Scientist: The target is a Fur family ferric uptake transcriptional regulator from Bacillota: MNIEERIENAVKKMGTRNTQPRQIIAEKMKELGRTGALFSAEELWQELRRTHPEIGRATIFRSIEKLVEFKVLDRIQFEDGDHYFRVCCLEGHHYHLACTRCRRILEFENDSAAQQLSIIAKQANFDIEKRALTIFGCCEACRKNARN

The starting design is a minibinder of 93 residues: SRESGTAAGLPISLSVSADDVLRLTADGETFTSSDYDISFSLLLRFLLAVLLDRNERRGAAGAASSLAQQAELRRFLEERYAPVMREARRARQ

Predicted starting complex, target first:
Amino acid sequence: MNIEERIENAVKKMGTRNTQPRQIIAEKMKELGRTGALFSAEELWQELRRTHPEIGRATIFRSIEKLVEFKVLDRIQFEDGDHYFRVCCLEGHHYHLACTRCRRILEFENDSAAQQLSIIAKQANFDIEKRALTIFGCCEACRKNARN
Amino acid sequence: SRESGTAAGLPISLSVSADDVLRLTADGETFTSSDYDISFSLLLRFLLAVLLDRNERRGAAGAASSLAQQAELRRFLEERYAPVMREARRARQ
């Protein structure tokens, strides 16, 4: 259940022989998990290369995709097609409210919503494959800044 | 099986392996996945990441890719993605 333990376990499963990049990524994921920050692969690469210039985009891509596969990262795709990621603090089915203007994320669980979605999926003979569902909107701060 | 060739100057192979569902190798960089539903766009983004890394190593003006290079990578995958994913799905049984 500990997010840091889940990160360490997932990073261990990713890596085979190159432990230093694995450790660098693990520590960065713990930091991002504490802040709840939303990040892109490019942003992560740009940040890590400042102190570890040997880390390429391909390494970041592989790491991110494995961490999504191992359920450490949630993928959030905005309408512009960009992929963003967030360290997932919840192991079960959960939801995100994502602001399309500032990218603020509110993560939550709701048993009633989960039950209703399960009922709908069962009636349609669907298996729900994604653990996290994202609902896009506009947060209060961004609505107050809008003149229209 | 293996589907290999060169696109945008990258040696690329795409195959199904015994240890994972999918293996994509480009310019010595390898991406593997056990996801039978991995999308075309994810594979293309990996190839673009490898291309950009290579272009940066060669000192090309801004580690960027041209539309022609992107089209070559897309075409490579378009020719090979469906057969390989069919093979991957058969391995799942």

Where do they meet?

Colleague: The structures and outcomes here are computational predictions from a structural model, likely but not confirmed by measurement. The binder uses its fourth strand and first helix. Its F31, L42 and F46 cover target F61 and E65, while its acidic E29, D53 and E56 pair with target R62, R57 and R49.

Scientist: What happens with L to G at position 52 of the binder?

Colleague: The calculation favors it, and it becomes the current lead. In the first helix, L52 rests against target R57, whereas glycine hydrogen bonds to that arginine through its backbone. Removing the side chain may allow a closer approach in this setting.

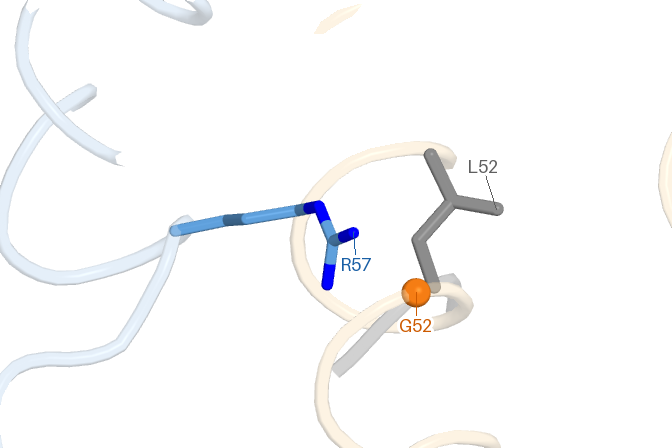
L to G at position 52, with the old side chain in gray, the new residue in orange and target R57 in blue. Here and below, any dashes link polar atoms that lie close in one sampled model; only those that persist from model to model count as bonds in the text.

Scientist: Building on that, what about L to V at position 51?

Colleague: It is inferior by the score, so leucine stays. Neither residue keeps contact with the target, and although binder R45 gains contact with target F61, the contacts don't explain the decline.

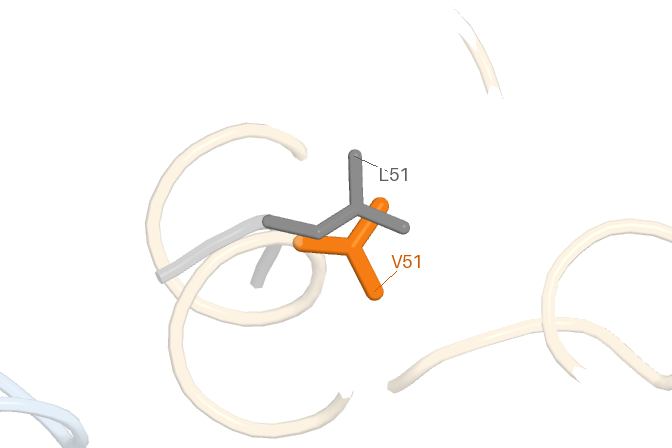
L to V at position 51, with no target residue close enough to draw.

Scientist: And A to E at position 49?

Colleague: That mutant is strongly disfavored. Binder A49 lies against target R57, and with glutamate the model cannot place the binder reliably. An acid beside arginine sounds attractive, but there is probably too little room.

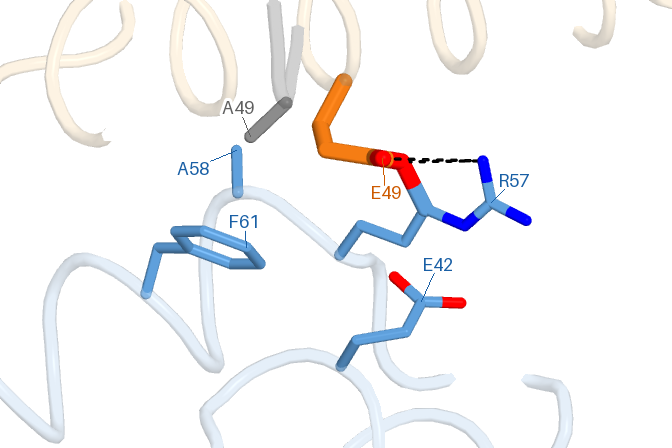
A to E at position 49, near target R57, A58 and F61.

Scientist: Suppose we combine L to Y at position 42, F to I at 46, V to N at 50 and D to L at 53.

Colleague: The result is far inferior by the score, with no dependable binding arrangement. In the current lead, L42 and F46 meet target F61, V50 grazes target A58, and D53 hydrogen bonds to the backbone of target R57 and A58. Leucine cannot supply those bonds, though any of the changes could contribute.

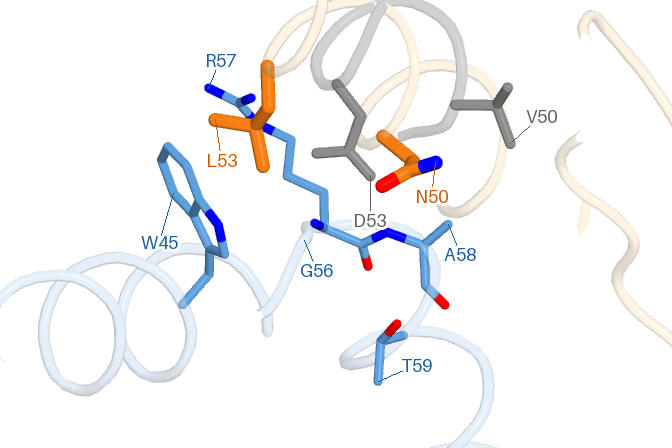
D to L at position 53 and V to N at 50, overlaid on the earlier pose near target G56, R57 and A58.

Scientist: How does F to G at position 46 fare?

Colleague: The calculation heavily disfavors it. Glycine only brushes target F61, where the phenylalanine ring sits snugly, and binder F31 loses target E65. New contacts with target R75, H83 and F61 appear elsewhere, but apparently cannot replace the ring.

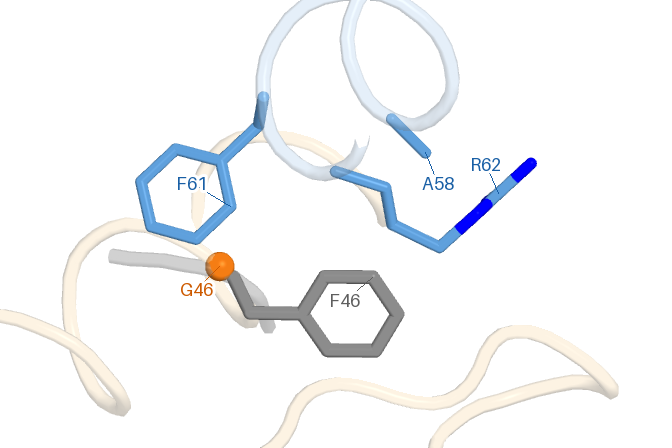
F to G at position 46, near target A58, F61 and R62.

Scientist: What about S to T at position 34?

Colleague: The score is essentially unchanged, and serine stays. This binder loop residue only skims target E69, and threonine makes no lasting contact, so little seems to depend on it.

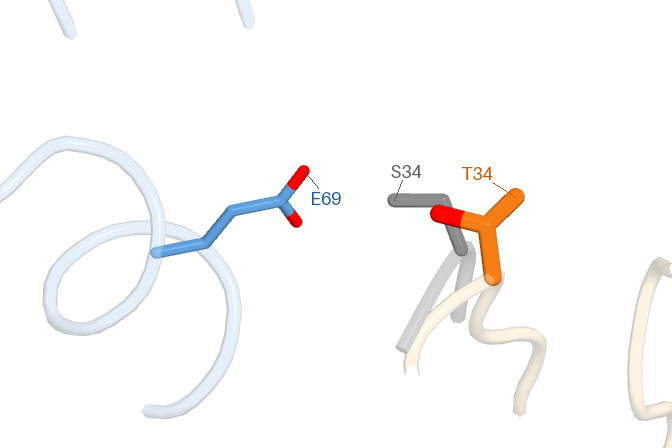
S to T at position 34, beside target E69.

Scientist: And I to M at position 38?

Colleague: This mutant is superior by the score and becomes the current lead. Isoleucine, in the first helix, has no stable target contact, but methionine lies against target R75. Its longer, flexible chain plausibly reaches the arginine's hydrocarbon stem. Binder R45 also gains contact with target F61.

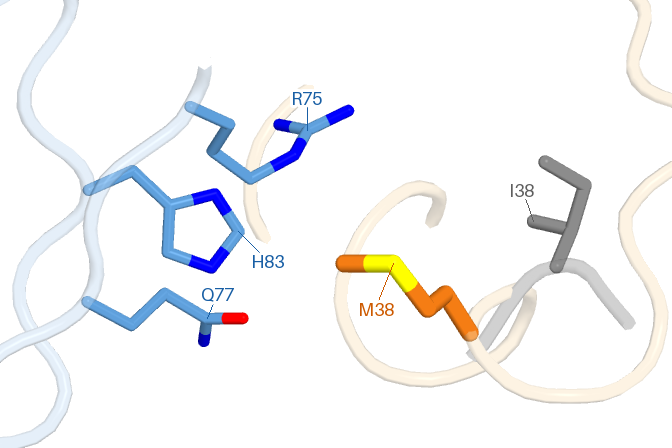
I to M at position 38, near target R75, Q77 and H83.

Scientist: Take F to M at position 31, A to G at 49, G to K at 52 and D to S at 53.

Colleague: Together they are strongly disfavored, and the binder's placement becomes uncertain. The current lead's A49, G52 and D53 all engage target R57, while its F31 covers target F61 and E65. Removing an acid and adding lysine beside that arginine may cause repulsion, but no change is isolated.

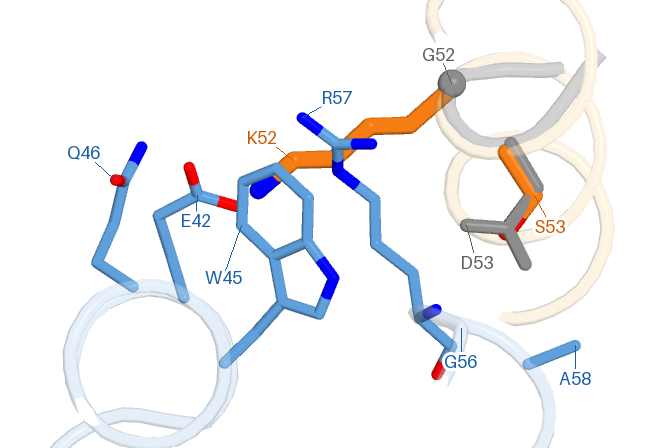
D to S at position 53 and G to K at 52, overlaid on the earlier pose near target W45, G56, R57 and A58.

Scientist: What of E to V at position 29, R to E at 45, F to G at 46 and E to K at 56?

Colleague: By the score, that is far inferior, and no reliable complex emerges. It removes the acids paired with target R62 and R49, and the arginine that hydrogen bonds to target H83 and the G81 backbone. Glycine at binder position 46 is already costly alone, so the effect of the charge changes is unclear.

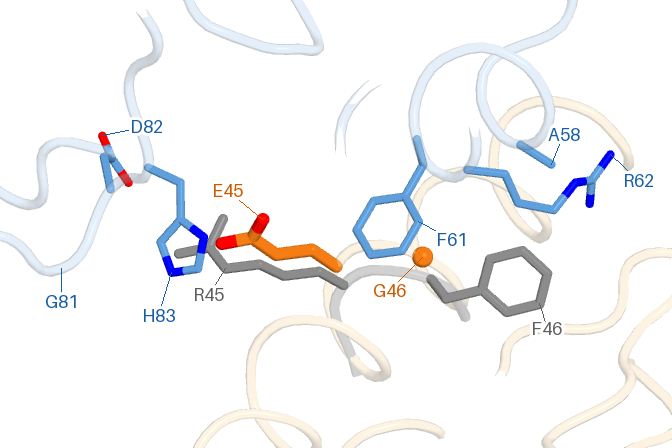
R to E at position 45 and F to G at 46, overlaid on the earlier pose near target F61, G81 and H83.

Scientist: Does P to A at position 83 matter?

Colleague: The calculation has no real preference, so proline stays. The position is in the binder's second helix, where neither residue holds a contact with the target.

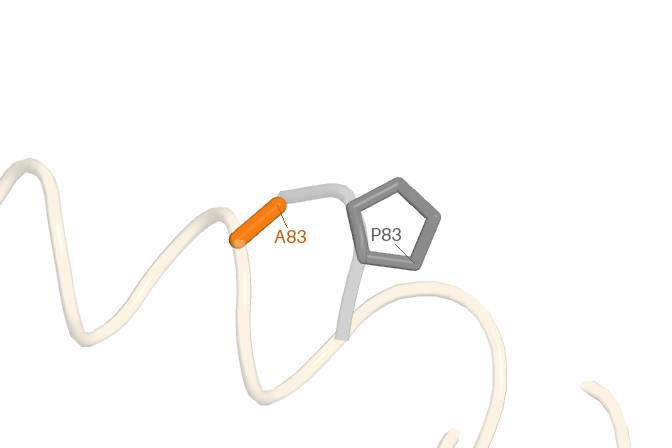
P to A at position 83, with no target residue near enough to show.

Scientist: Consider F to W at position 31, R to K at 45, F to W at 46 and D to S at 53.

Colleague: The calculation strongly disfavors the set and finds no trustworthy placement. Binder F31, R45 and F46 surround target F61, where tryptophans may be too bulky. Lysine and serine may also miss the hydrogen bonds that binder R45 and D53 make. These effects cannot be separated here.

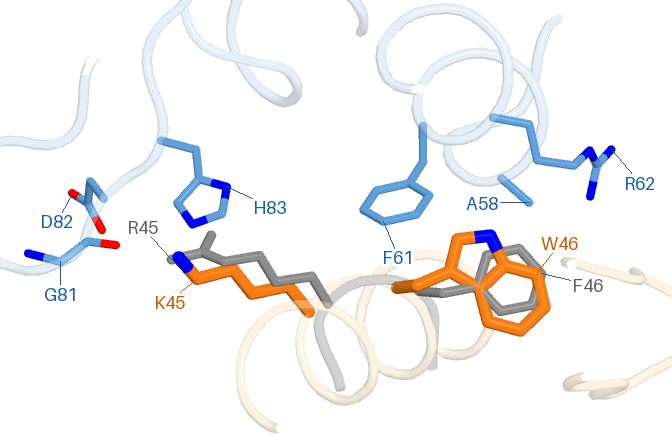
R to K at position 45 and F to W at 46, overlaid on the earlier pose near target F61, G81 and H83.

Scientist: How about S to T at position 33, L to V at 51, G to L at 52 and A to S at 64?

Colleague: That combination is favored, and all four changes enter the current lead. Binder L52 again rests on target R57, replacing glycine's backbone hydrogen bond. The other positions make no persistent target contact before or after. Since the earlier single changes prefer glycine at 52 and leucine at 51, context seems to matter, but the contacts don't explain the gain.

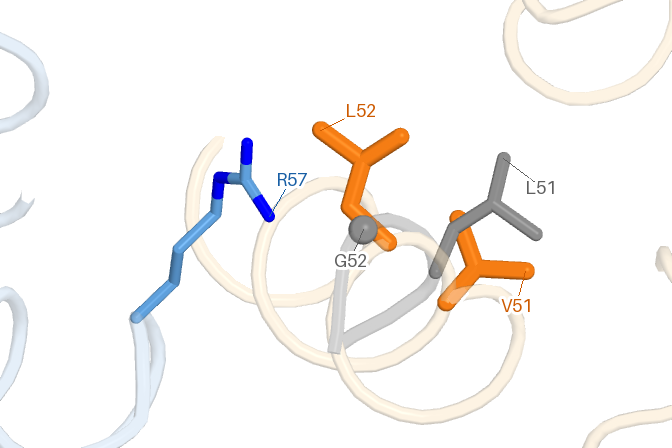
G to L at position 52 and L to V at 51, with target R57.

Scientist: What does E to Y at position 56 do?

Colleague: It makes the design far inferior by the score, leaving no convincing binding mode. Binder E56, in the first helix, leans on target W45 and forms a salt bridge with target R49. Tyrosine could in principle meet the tryptophan, but its bulk and lack of charge probably suit this spot poorly.

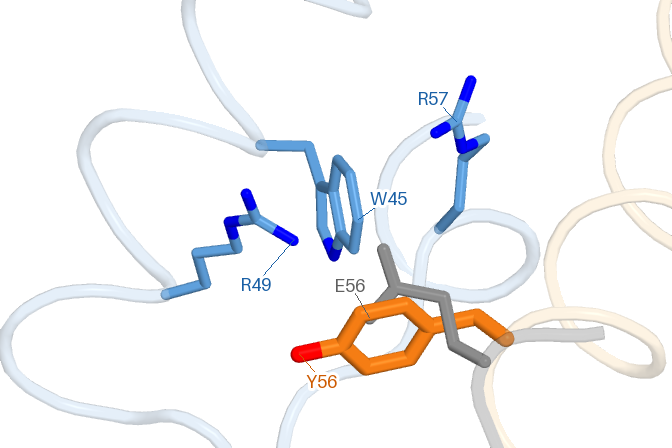
E to Y at position 56, near target W45, R49 and R57.

Scientist: And T to Y at both positions 30 and 32, with M to S at 38 and L to M at 42?

Colleague: This mutant is heavily disfavored, and its position on the target is unresolved. In the binder's strand, T30 makes a backbone hydrogen bond to target R62, and T32 grazes target K66. Tyrosines might crowd that edge, serine likely cannot reach target R75, and methionine may fit target F61 and E65 differently from leucine.

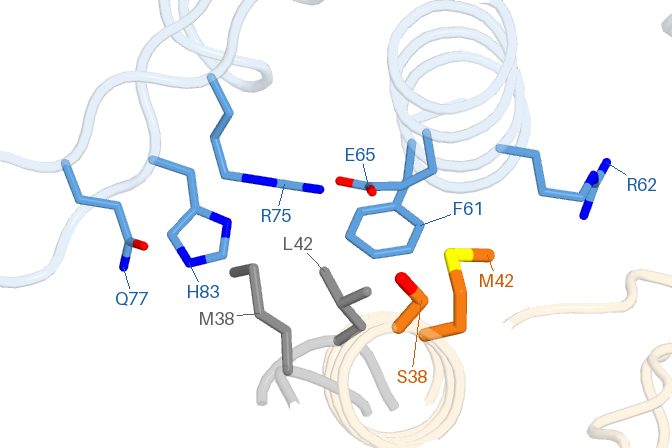
L to M at position 42 and M to S at 38, overlaid on the earlier pose near target F61, E65 and R75.

Scientist: What comes of E to L at position 29, R to Q at 45, L to M at 52 and D to R at 53?

Colleague: A far inferior score, without a credible complex. Binder E29 can no longer pair with target R62, and both R45 by target H83 and L52 by target R57 are replaced. Arginine at 53 would also face target R57, so repulsion is one possible contributor.

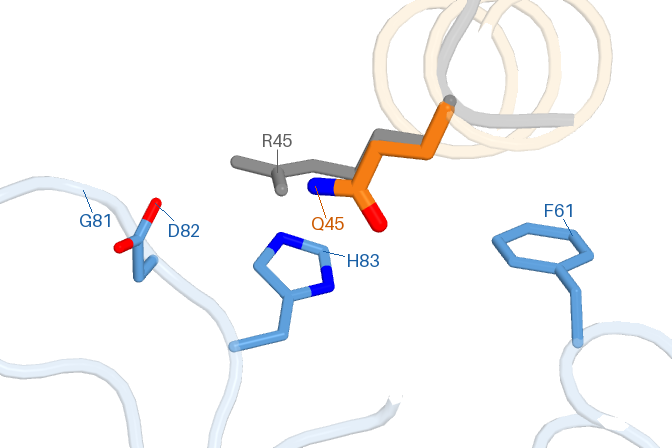
R to Q at position 45, overlaid on the earlier pose near target F61, G81 and H83.

Scientist: Suppose it is E to Q at position 29, F to K at 31, S to G at 41 and A to Y at 49.

Colleague: The calculation sharply disfavors that and settles on no placement. Binder S41 only brushes target H83, but the other changes neutralize the partner of target R62, put a charge beside target F61 and add bulk against target R57. Crowding at binder position 49 would fit the glutamate result, though it isn't isolated here.

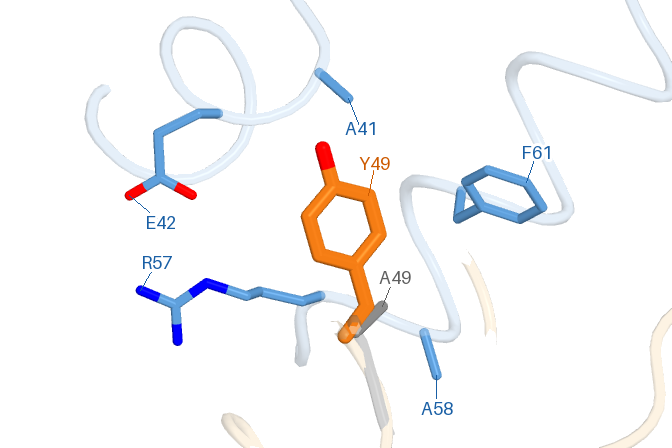
A to Y at position 49, overlaid on the earlier pose near target R57, A58 and F61.

Scientist: And E to Q at position 29, F to I at 31, L to I at 42 and E to K at 56?

Colleague: It is far inferior by the score, with no reliable fit. The acids facing target R62 and R49 are gone, and lysine may repel the latter. The isoleucines remain hydrophobic, but their shape may cover target F61 and E65 less well.

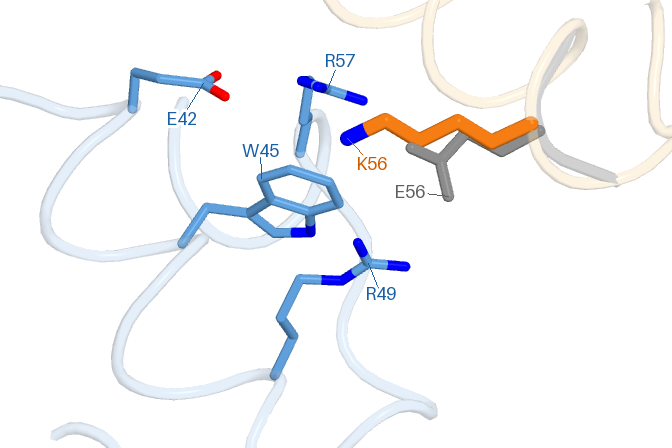
E to K at position 56, overlaid on the earlier pose near target W45, R49 and R57.

Scientist: What about F to L at position 46?

Colleague: Leucine is strongly disfavored, and the binder has no assured placement, so phenylalanine stays. Taken with the glycine result, this suggests that target F61 needs a broad, flat ring against it, beyond mere hydrophobicity.

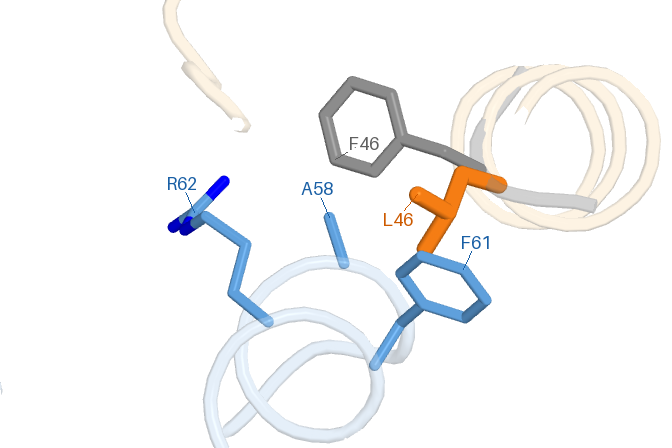
F to L at position 46, near target A58, F61 and R62.

Scientist: Which design comes out best overall?

Colleague: The one carrying S to T at position 33, I to M at 38, L to V at 51 and A to S at 64, with position 52 back at leucine. It is far superior to the start by the score, and its interface is predicted with confidence: SRESGTAAGLPISLSVSADDVLRLTADGETFTTSDYDMSFSLLLRFLLAVVLDRNERRGAAGASSSLAQQAELRRFLEERYAPVMREARRARQ

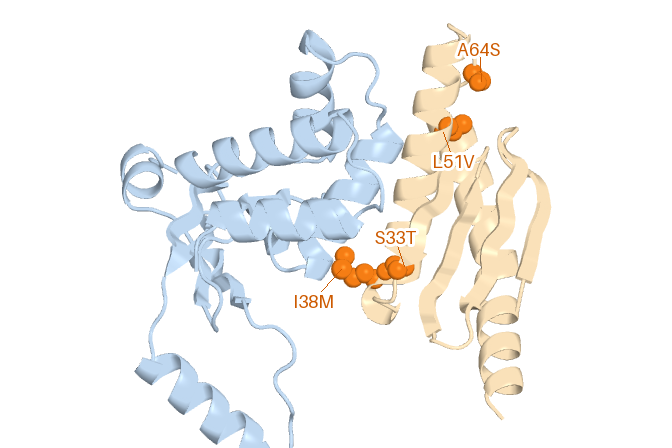
The whole final complex, with the target pale blue, the binder pale orange and side chains that differ from the start as orange spheres.

Scientist: So what does this target want from a binder?

Colleague: The predictions favor a hydrophobic cluster of binder F31, L42 and F46 around target F61, with the clearest evidence for phenylalanine at 46. They also favor methionine at 38 reaching target R75, a small alanine at 49 against target R57, and glutamate at 56 beside target W45 and R49.

Binder E29 pairs with target R62, binder D53 hydrogen bonds to the backbone of target R57 and A58, and binder R45 bonds to target G81 and H83. These look worth keeping, though they are only ever changed in groups. The predictions argue against shrinking binder F46, enlarging A49 or replacing E56, and, less directly, against setting positive charges opposite the target's arginines.